The starting design is a nanobody directed at an HPt domain-containing protein from Planctomycetota.

Target: MRLLNFEMMTNLQNTEPLTNDNNLNLYATLSIFVTKAPRLMDCIQETIKSENITELEEYAAKLIIFSDNAQLEGFTQRVKNLIIAARENNFHIAEKEVESLRESFEKMTKMVCSAI

Starting nanobody: DVQLVESGGGLVQPGGSLRLSCAASGRTFSTSAMGWFRQAPGKAREFVVAILRDGTILDAVSLEGRFTISRDNAKNTVYLQINSLRPEDTAVYYCASSPRGSGNWVVLEDSYAYWGQGTLVTVSS

Here is the predicted structure of the unmutated complex.
Amino acid sequence: MRLLNFEMMTNLQNTEPLTNDNNLNLYATLSIFVTKAPRLMDCIQETIKSENITELEEYAAKLIIFSDNAQLEGFTQRVKNLIIAARENNFHIAEKEVESLRESFEKMTKMVCSAI
Amino acid sequence: DVQLVESGGGLVQPGGSLRLSCAASGRTFSTSAMGWFRQAPGKAREFVVAILRDGTILDAVSLEGRFTISRDNAKNTVYLQINSLRPEDTAVYYCASSPRGSGNWVVLEDSYAYWGQGTLVTVSS
């Protein structure tokens, strides 16, 4: 059985030579993000429903640490936008941002898990 | 903040060629990783090609080299040359930017902080 996403991951790894240590760090940080992000997004969604900005920011800060370590600049920026929306009392917008983050997470997970 | 504006989309016949442009505003264009994605009607958005900070190009193998990216740092613009157009290339084409320019995971949409509005390419006889 061939993994359809392996070719894409190979292309990323083959665009320039990376050291074994760099490759291991990249895979490790992405694996940690994939493991930790689902619960953090669930917690953020709960804080949106309760309009608890303090807890929202705490969970979002943890999520940013993991996405930033994985070099997911777009994901990190969207979590920051979620925080901004919540600070402005735009919890409807914050809810849409969490749903969008979850959808993109699931798409990314399919690509990554198929390649690993 | 970075703003990206795509242009050059339109109606084209099968077998034709088209060049799309993406004008970037903001600082750090020359050190950004830049990517092109596309979304066909009713489908998920997919990776087409990227150019890294050092000029290294990574493309989707399934597109058979028909898509060529280039960058003009003096104009803060990236280009997508599309050759031998097919009806299945009909899509909205999006430009994306990673200003930190790490270059890792450029196939992943979540690597890009900034996105253009898209330009429509229609391939029809």

Numbering is sequential along each chain, with no antibody scheme. The binder's CDR3 makes most contacts. Its W105 lies against target L12, L26, Y27 and L30, and its L108 against target M108 and M111. Binder R100, E109 and D110 form salt bridges with target D68, K107 and R78, respectively. All structures and outcomes here are computed, not measured.

Q: Trial 1 puts E to W at position 109 and S to N at position 111. Is the prediction a stronger binder, a weaker one, or no change?

A: Much weaker, in the model. Binder E109 pairs with target K107, while binder S111 only grazes the target. The variant cannot be placed reliably. Losing the charge pair may matter, but the replacements are not separated.

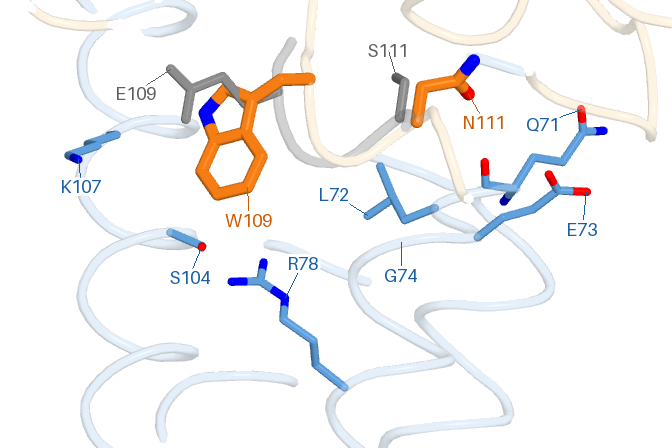
E to W at 109 and S to N at 111 (old side chains gray, new orange), with target residues in blue, including E73 and K107. Dashes in these pictures mark polar contacts in a single prediction; some don't hold up in repeat predictions, and the text doesn't count them.

Q: Does trial 2, Y to F at position 112, cost any predicted binding?

A: Yes, a great deal, and no dependable pose remains. Only a hydroxyl is removed, from a residue that just brushes target G74, so the contacts do not explain this.

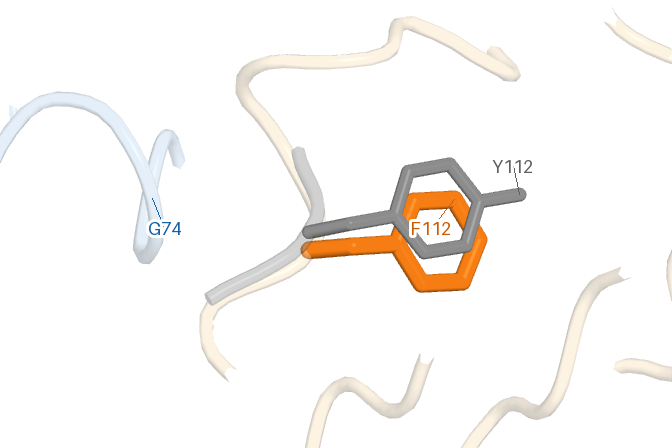
Y to F at 112, beside target G74.

Q: Does trial 3, S to I at position 98 and L to N at position 108, weaken the modelled interaction?

A: Yes, severely, leaving the pose uncertain. Isoleucine cannot keep serine's hydrogen bond to target E73, and polar asparagine seems ill suited to target M108 and M111. Either could be responsible.

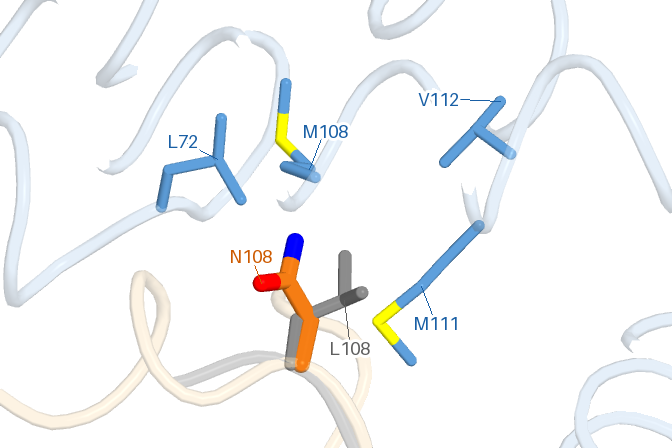
L to N at 108, overlaid on the earlier pose, near target M108 and M111.

Q: Would trial 4, S to P at position 98, N to R at position 104 and W to P at position 105, disrupt predicted binding?

A: Yes, heavily, with no trustworthy pose. Together they remove the hydroxyl that bonds to target E73, add charge beside target L26 and strip away the large tryptophan ring. The prolines may also distort the loop.

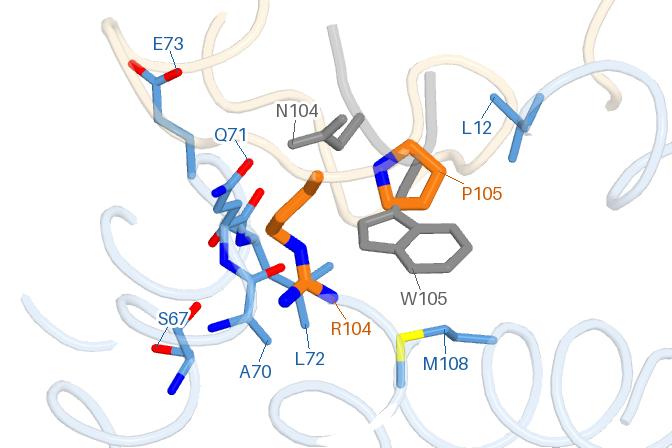
N to R at 104 and W to P at 105, overlaid on the earlier pose, near target L12, Q71 and L72.

Q: Should I prioritize trial 5, L to W at position 52, N to D at position 104 and S to G at position 111?

A: No, predicted binding falls sharply and the placement is unclear. Binder L52 and S111 make only glancing contacts, while N104 rests on target L26. Charge beside that leucine is one possible cause.

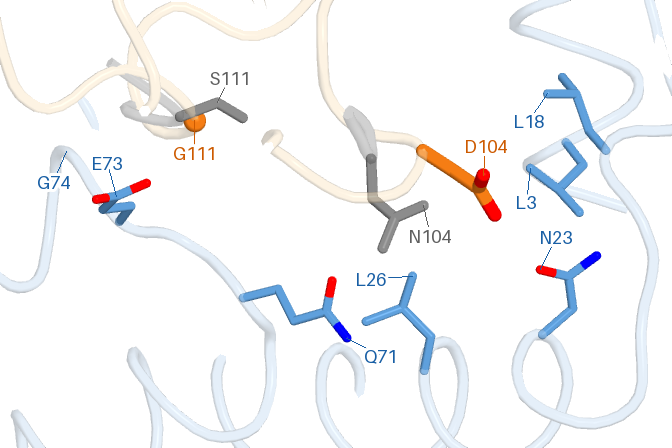
N to D at 104 and S to G at 111, near target L26 and Q71.

Q: How would you characterise trial 6, W to F at position 105 and D to H at position 110?

A: Very unfavourable for computed binding, with no reliable pose. The ring against the target's leucines shrinks, and the aspartate that engages target R78 and S104 disappears. Their separate effects are unknown.

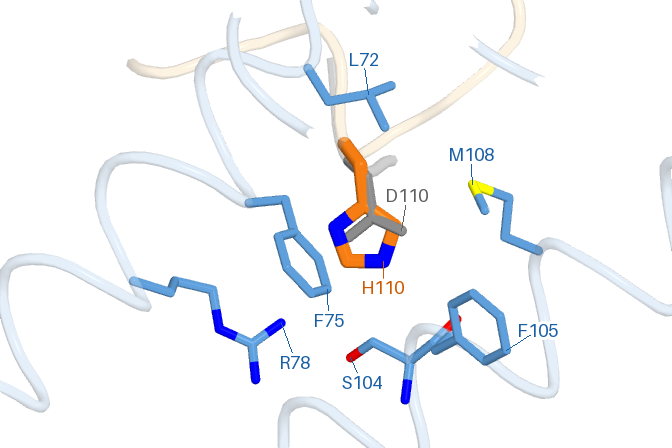
D to H at 110, near target F75, R78 and S104.

Q: Where does trial 7, E to M at position 109, fall in the predictions: stronger, weaker or unchanged?

A: Weaker. Methionine finds no lasting contact, the pose shifts, and binder R45 loses its hydrogen bond to target K107. This lone replacement suggests that the salt bridge to K107 helps anchor the binder. The starting design remains the best design so far.

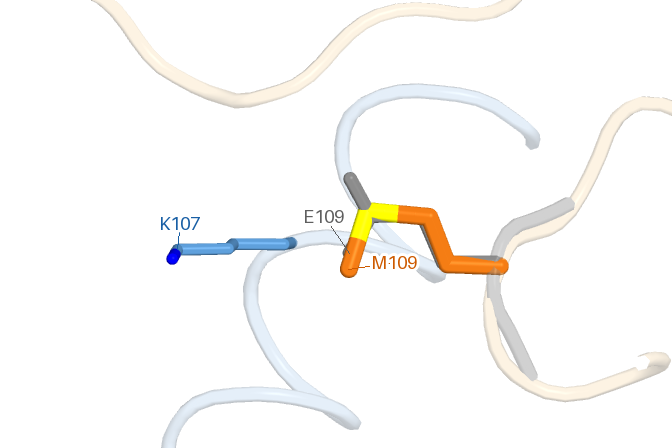
E to M at 109, beside target K107.

Q: Does trial 8, D to F at position 110, cost us anything in modelled binding?

A: No, it gains. The salt bridge to target R78 goes, but the ring nestles among target L72, F75, L101, S104, F105 and M108. Backbone hydrogen bonds to target G74 and F75 persist, joined by one to E73. Filling this largely hydrophobic pocket apparently outweighs the charge pair. This becomes the best design so far.

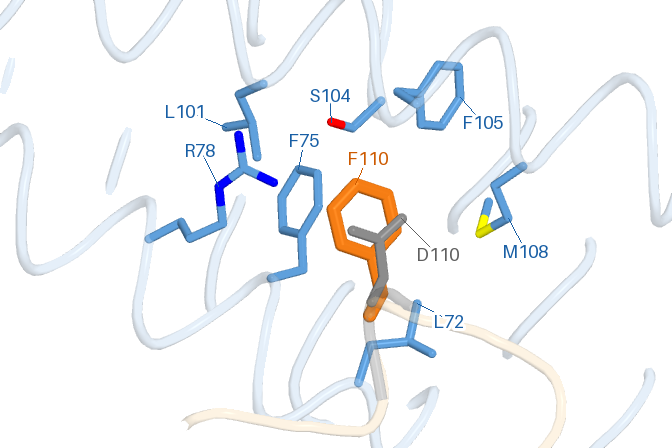
D to F at 110, among target L72, F75, L101, F105 and M108.

Q: Does trial 9, W to I at position 105, V to L at position 107 and L to F at position 108, weaken the predicted interaction?

A: Yes, it does. Binder F108 adds target L30 and V112, but I105 gives up target M9, Q13 and Y27 while gaining L72, and L107 loses target L12. The pose moves and binder N104 disengages from target L26 and Q71. The lost packing may outweigh the new.

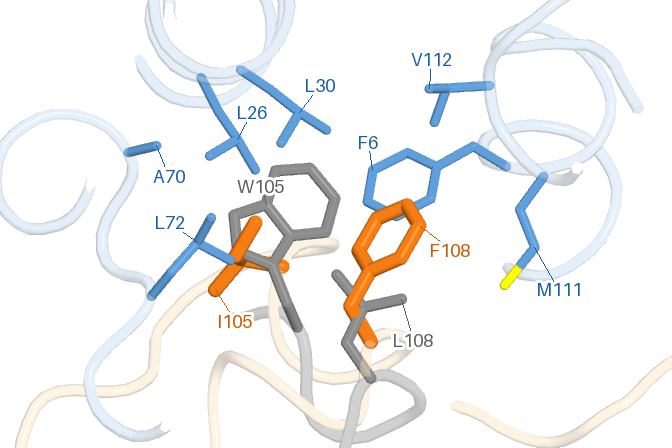
W to I at 105 and L to F at 108, near target L26, L30 and V112.

Q: Would trial 10, L to F at position 108 and S to Y at position 111, disrupt computed binding?

A: Yes, it declines. The phenylalanine reaches target V112, but the tyrosine, like serine, only skims the surface. Hydrogen bonds from binder S98 and R100 to target E73, and from binder N104 to target Q71, vanish, perhaps without enough compensation.

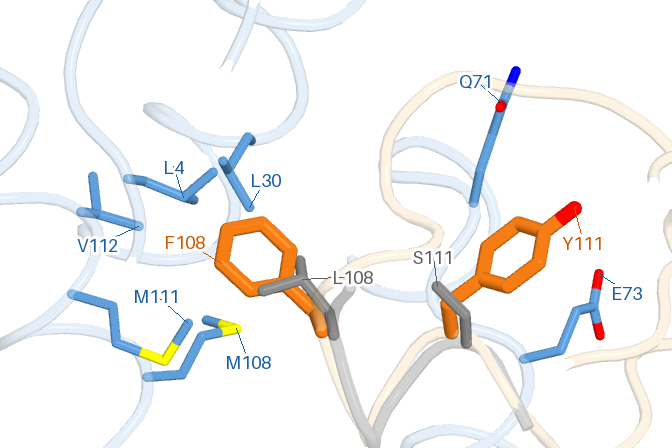
L to F at 108 and S to Y at 111, near target Q71, M111 and V112.

Q: Is trial 11, N to F at position 104, W to I at position 105 and L to F at position 108, worth prioritizing?

A: Yes, predicted binding rises, making this the best design so far. Binder F104 spreads across target M9, N23, L26, Y27 and L30, while I105 and F108 pack as in trial 9. In the shifted pose, binder D59 and V61 make backbone hydrogen bonds to target Q13 and N11. The new ring seems to cover what tryptophan vacates, although trial 9 also differs at position 107.

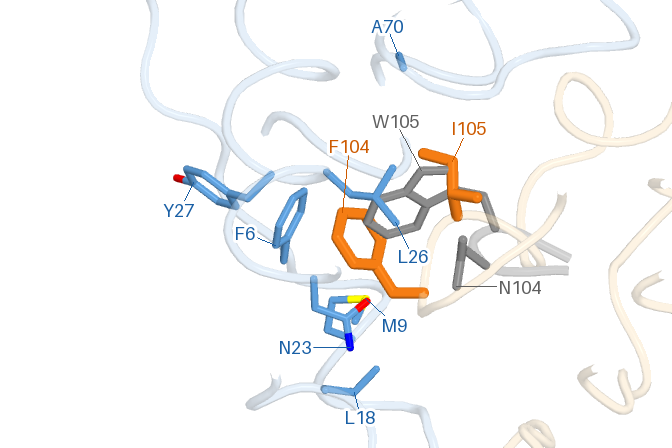
N to F at 104 and W to I at 105, near target M9, L26 and Y27.

Q: What is the effect of trial 12, F to G at position 108 and F to H at position 110?

A: Strongly unfavourable in the prediction, with no settled pose. Glycine removes the ring against target L30, M108, M111 and V112, and histidine brings polarity to the pocket at target F75. Both plausibly hurt.

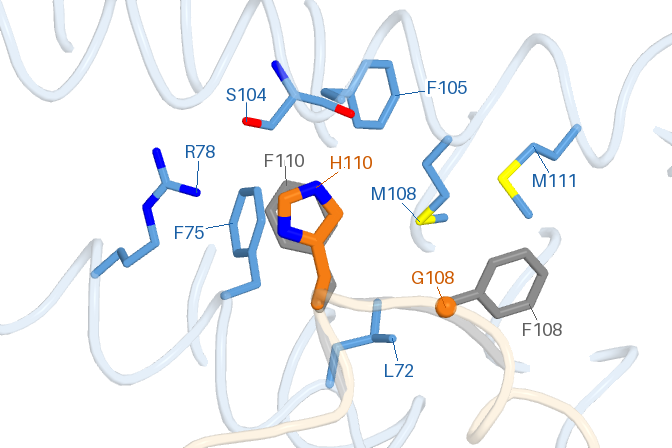
F to G at 108 and F to H at 110, overlaid on the earlier pose, near target F75, M108 and M111.

Q: Is trial 13, S to G at position 102, predicted to bind more strongly, more weakly or the same?

A: About the same. Serine's hydrogen bonds to target N22 and Q71 fade to light contact, and binder I105 loses some packing. The hydroxyl appears dispensable, but the replacement is not kept.

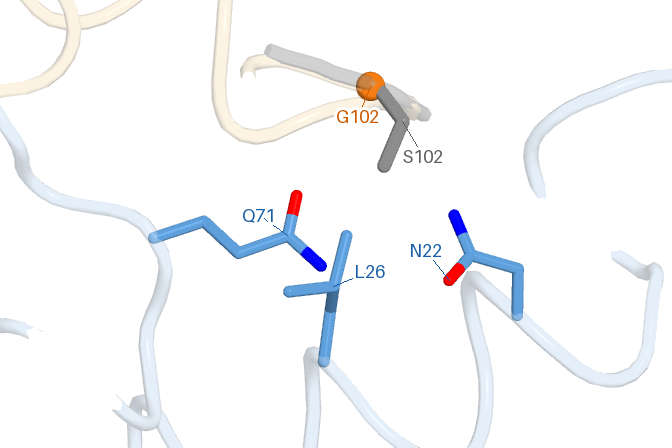
S to G at 102, near target N22, L26 and Q71.

Q: Is there a predicted cost to trial 14, T to N at position 56, R to D at position 100 and F to Y at position 108?

A: Yes, a large one, and the pose becomes unreliable. Binder T56 touches target P17 and binder R100 lies against target E73. Aspartate could repel that glutamate, and tyrosine's hydroxyl may suit the target's methionines poorly. No cause is isolated.

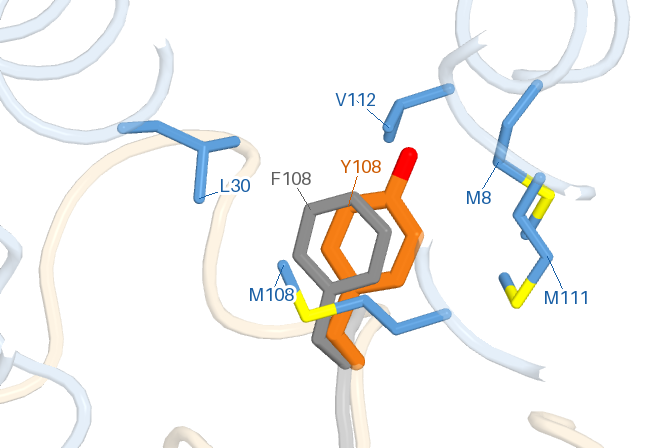
F to Y at 108, overlaid on the earlier pose, near target L30, M108 and M111.

Q: Does trial 15, F to L at position 104, weaken the computed interaction?

A: Yes, greatly. Of the ring's target contacts, leucine keeps only M9, and the backbone bonds from binder D59 and V61 disappear too. Hydrophobicity alone seems insufficient here; the broad, flat ring probably matters.

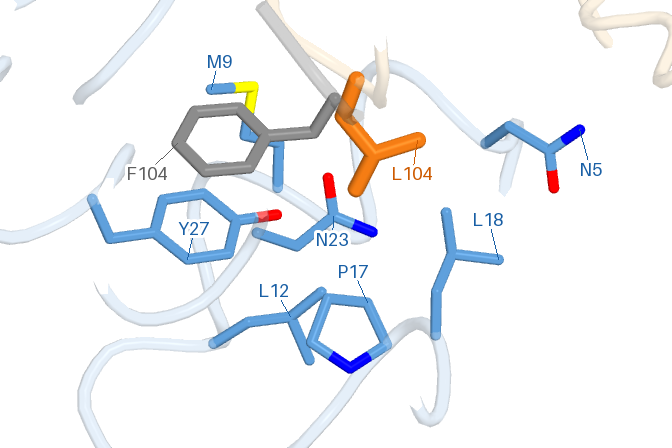
F to L at 104, near target M9, N23 and Y27.

Q: Would trial 16, S to G at position 102 and S to Y at position 111, disrupt modelled binding?

A: No, it enhances it, giving a new best design so far. Binder G102 hydrogen-bonds through its backbone to target N22 and Q71, and Y111 now leans on target Q71. Binder S98 and R100 lose hydrogen bonds to target E73, but R100 gains one to target D68. Glycine alone is neutral, so tyrosine probably contributes, though trial 10 suggests its value depends on context.

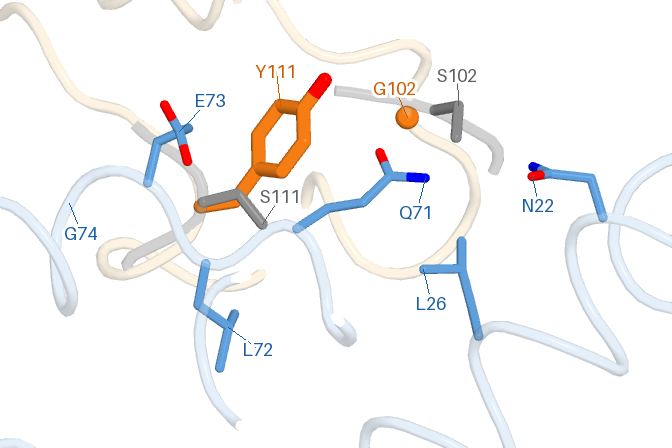
S to G at 102 and S to Y at 111, near target N22, Q71 and E73.

Q: Should I prioritize trial 17, L to M at position 58 and E to R at position 109?

A: No, predicted binding drops steeply. Methionine keeps leucine's contact with target L12, but arginine finds no stable partner and binder R45 again releases target K107. The charge reversal beside that lysine is the likelier cause, consistent with trial 7.

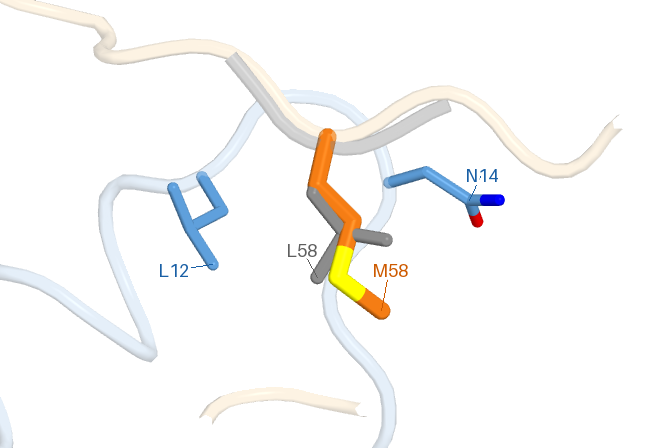
L to M at 58, near target L12 and N14.

Q: How would you describe trial 18, G to S at position 102, F to N at position 104 and Y to R at position 111?

A: Highly unfavourable for predicted binding. Binder S102 and R111 merely brush the target, and N104 abandons the patch around target L26 and Y27. Losing the ring at 104 probably matters, as in trial 15, though it is not isolated here.

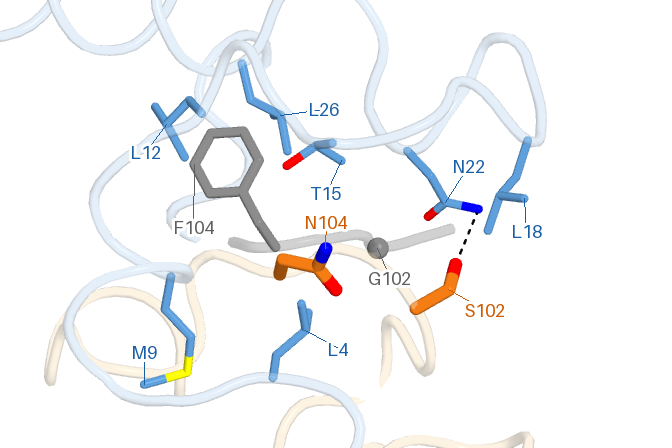
G to S at 102 and F to N at 104, near target M9, N22 and L26.

The best design overall comes from trial 16 and carries the replacements of trials 8, 11 and 16. Its modelled interface is confident, and it is predicted to bind far better than the start.

Final nanobody: DVQLVESGGGLVQPGGSLRLSCAASGRTFSTSAMGWFRQAPGKAREFVVAILRDGTILDAVSLEGRFTISRDNAKNTVYLQINSLRPEDTAVYYCASSPRGGGFIVVFEFYYAYWGQGTLVTVSS

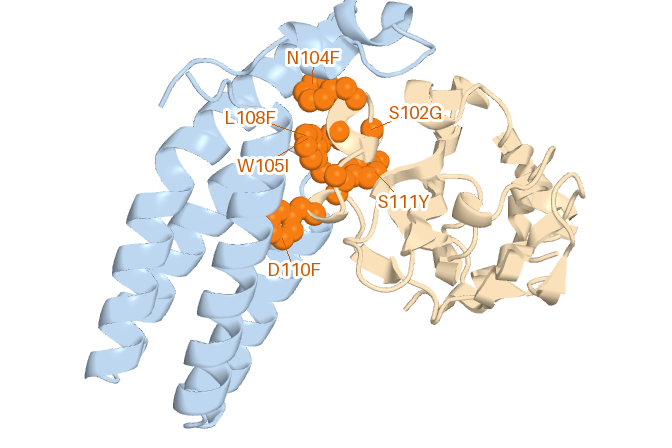
The final complex, with the target pale blue, the binder pale orange and side chains that differ from the start as orange spheres.

The predictions favour a hydrophobic CDR3 face: phenylalanine at binder 110 in the pocket at target F75, and phenylalanine at binder 104 across target M9, L26 and Y27. Binder I105 and F108 extend this face, but gain only in a design that also has F104. At the edges, the predictions favour glutamate at binder 109 opposite target K107, and G102 together with Y111 near target Q71. They argue against removing that glutamate, shrinking the ring at 104 or dropping the hydroxyl of binder Y112. Polar replacements at binder 108 and histidine at 110 also fare badly, though they are tried only alongside other changes.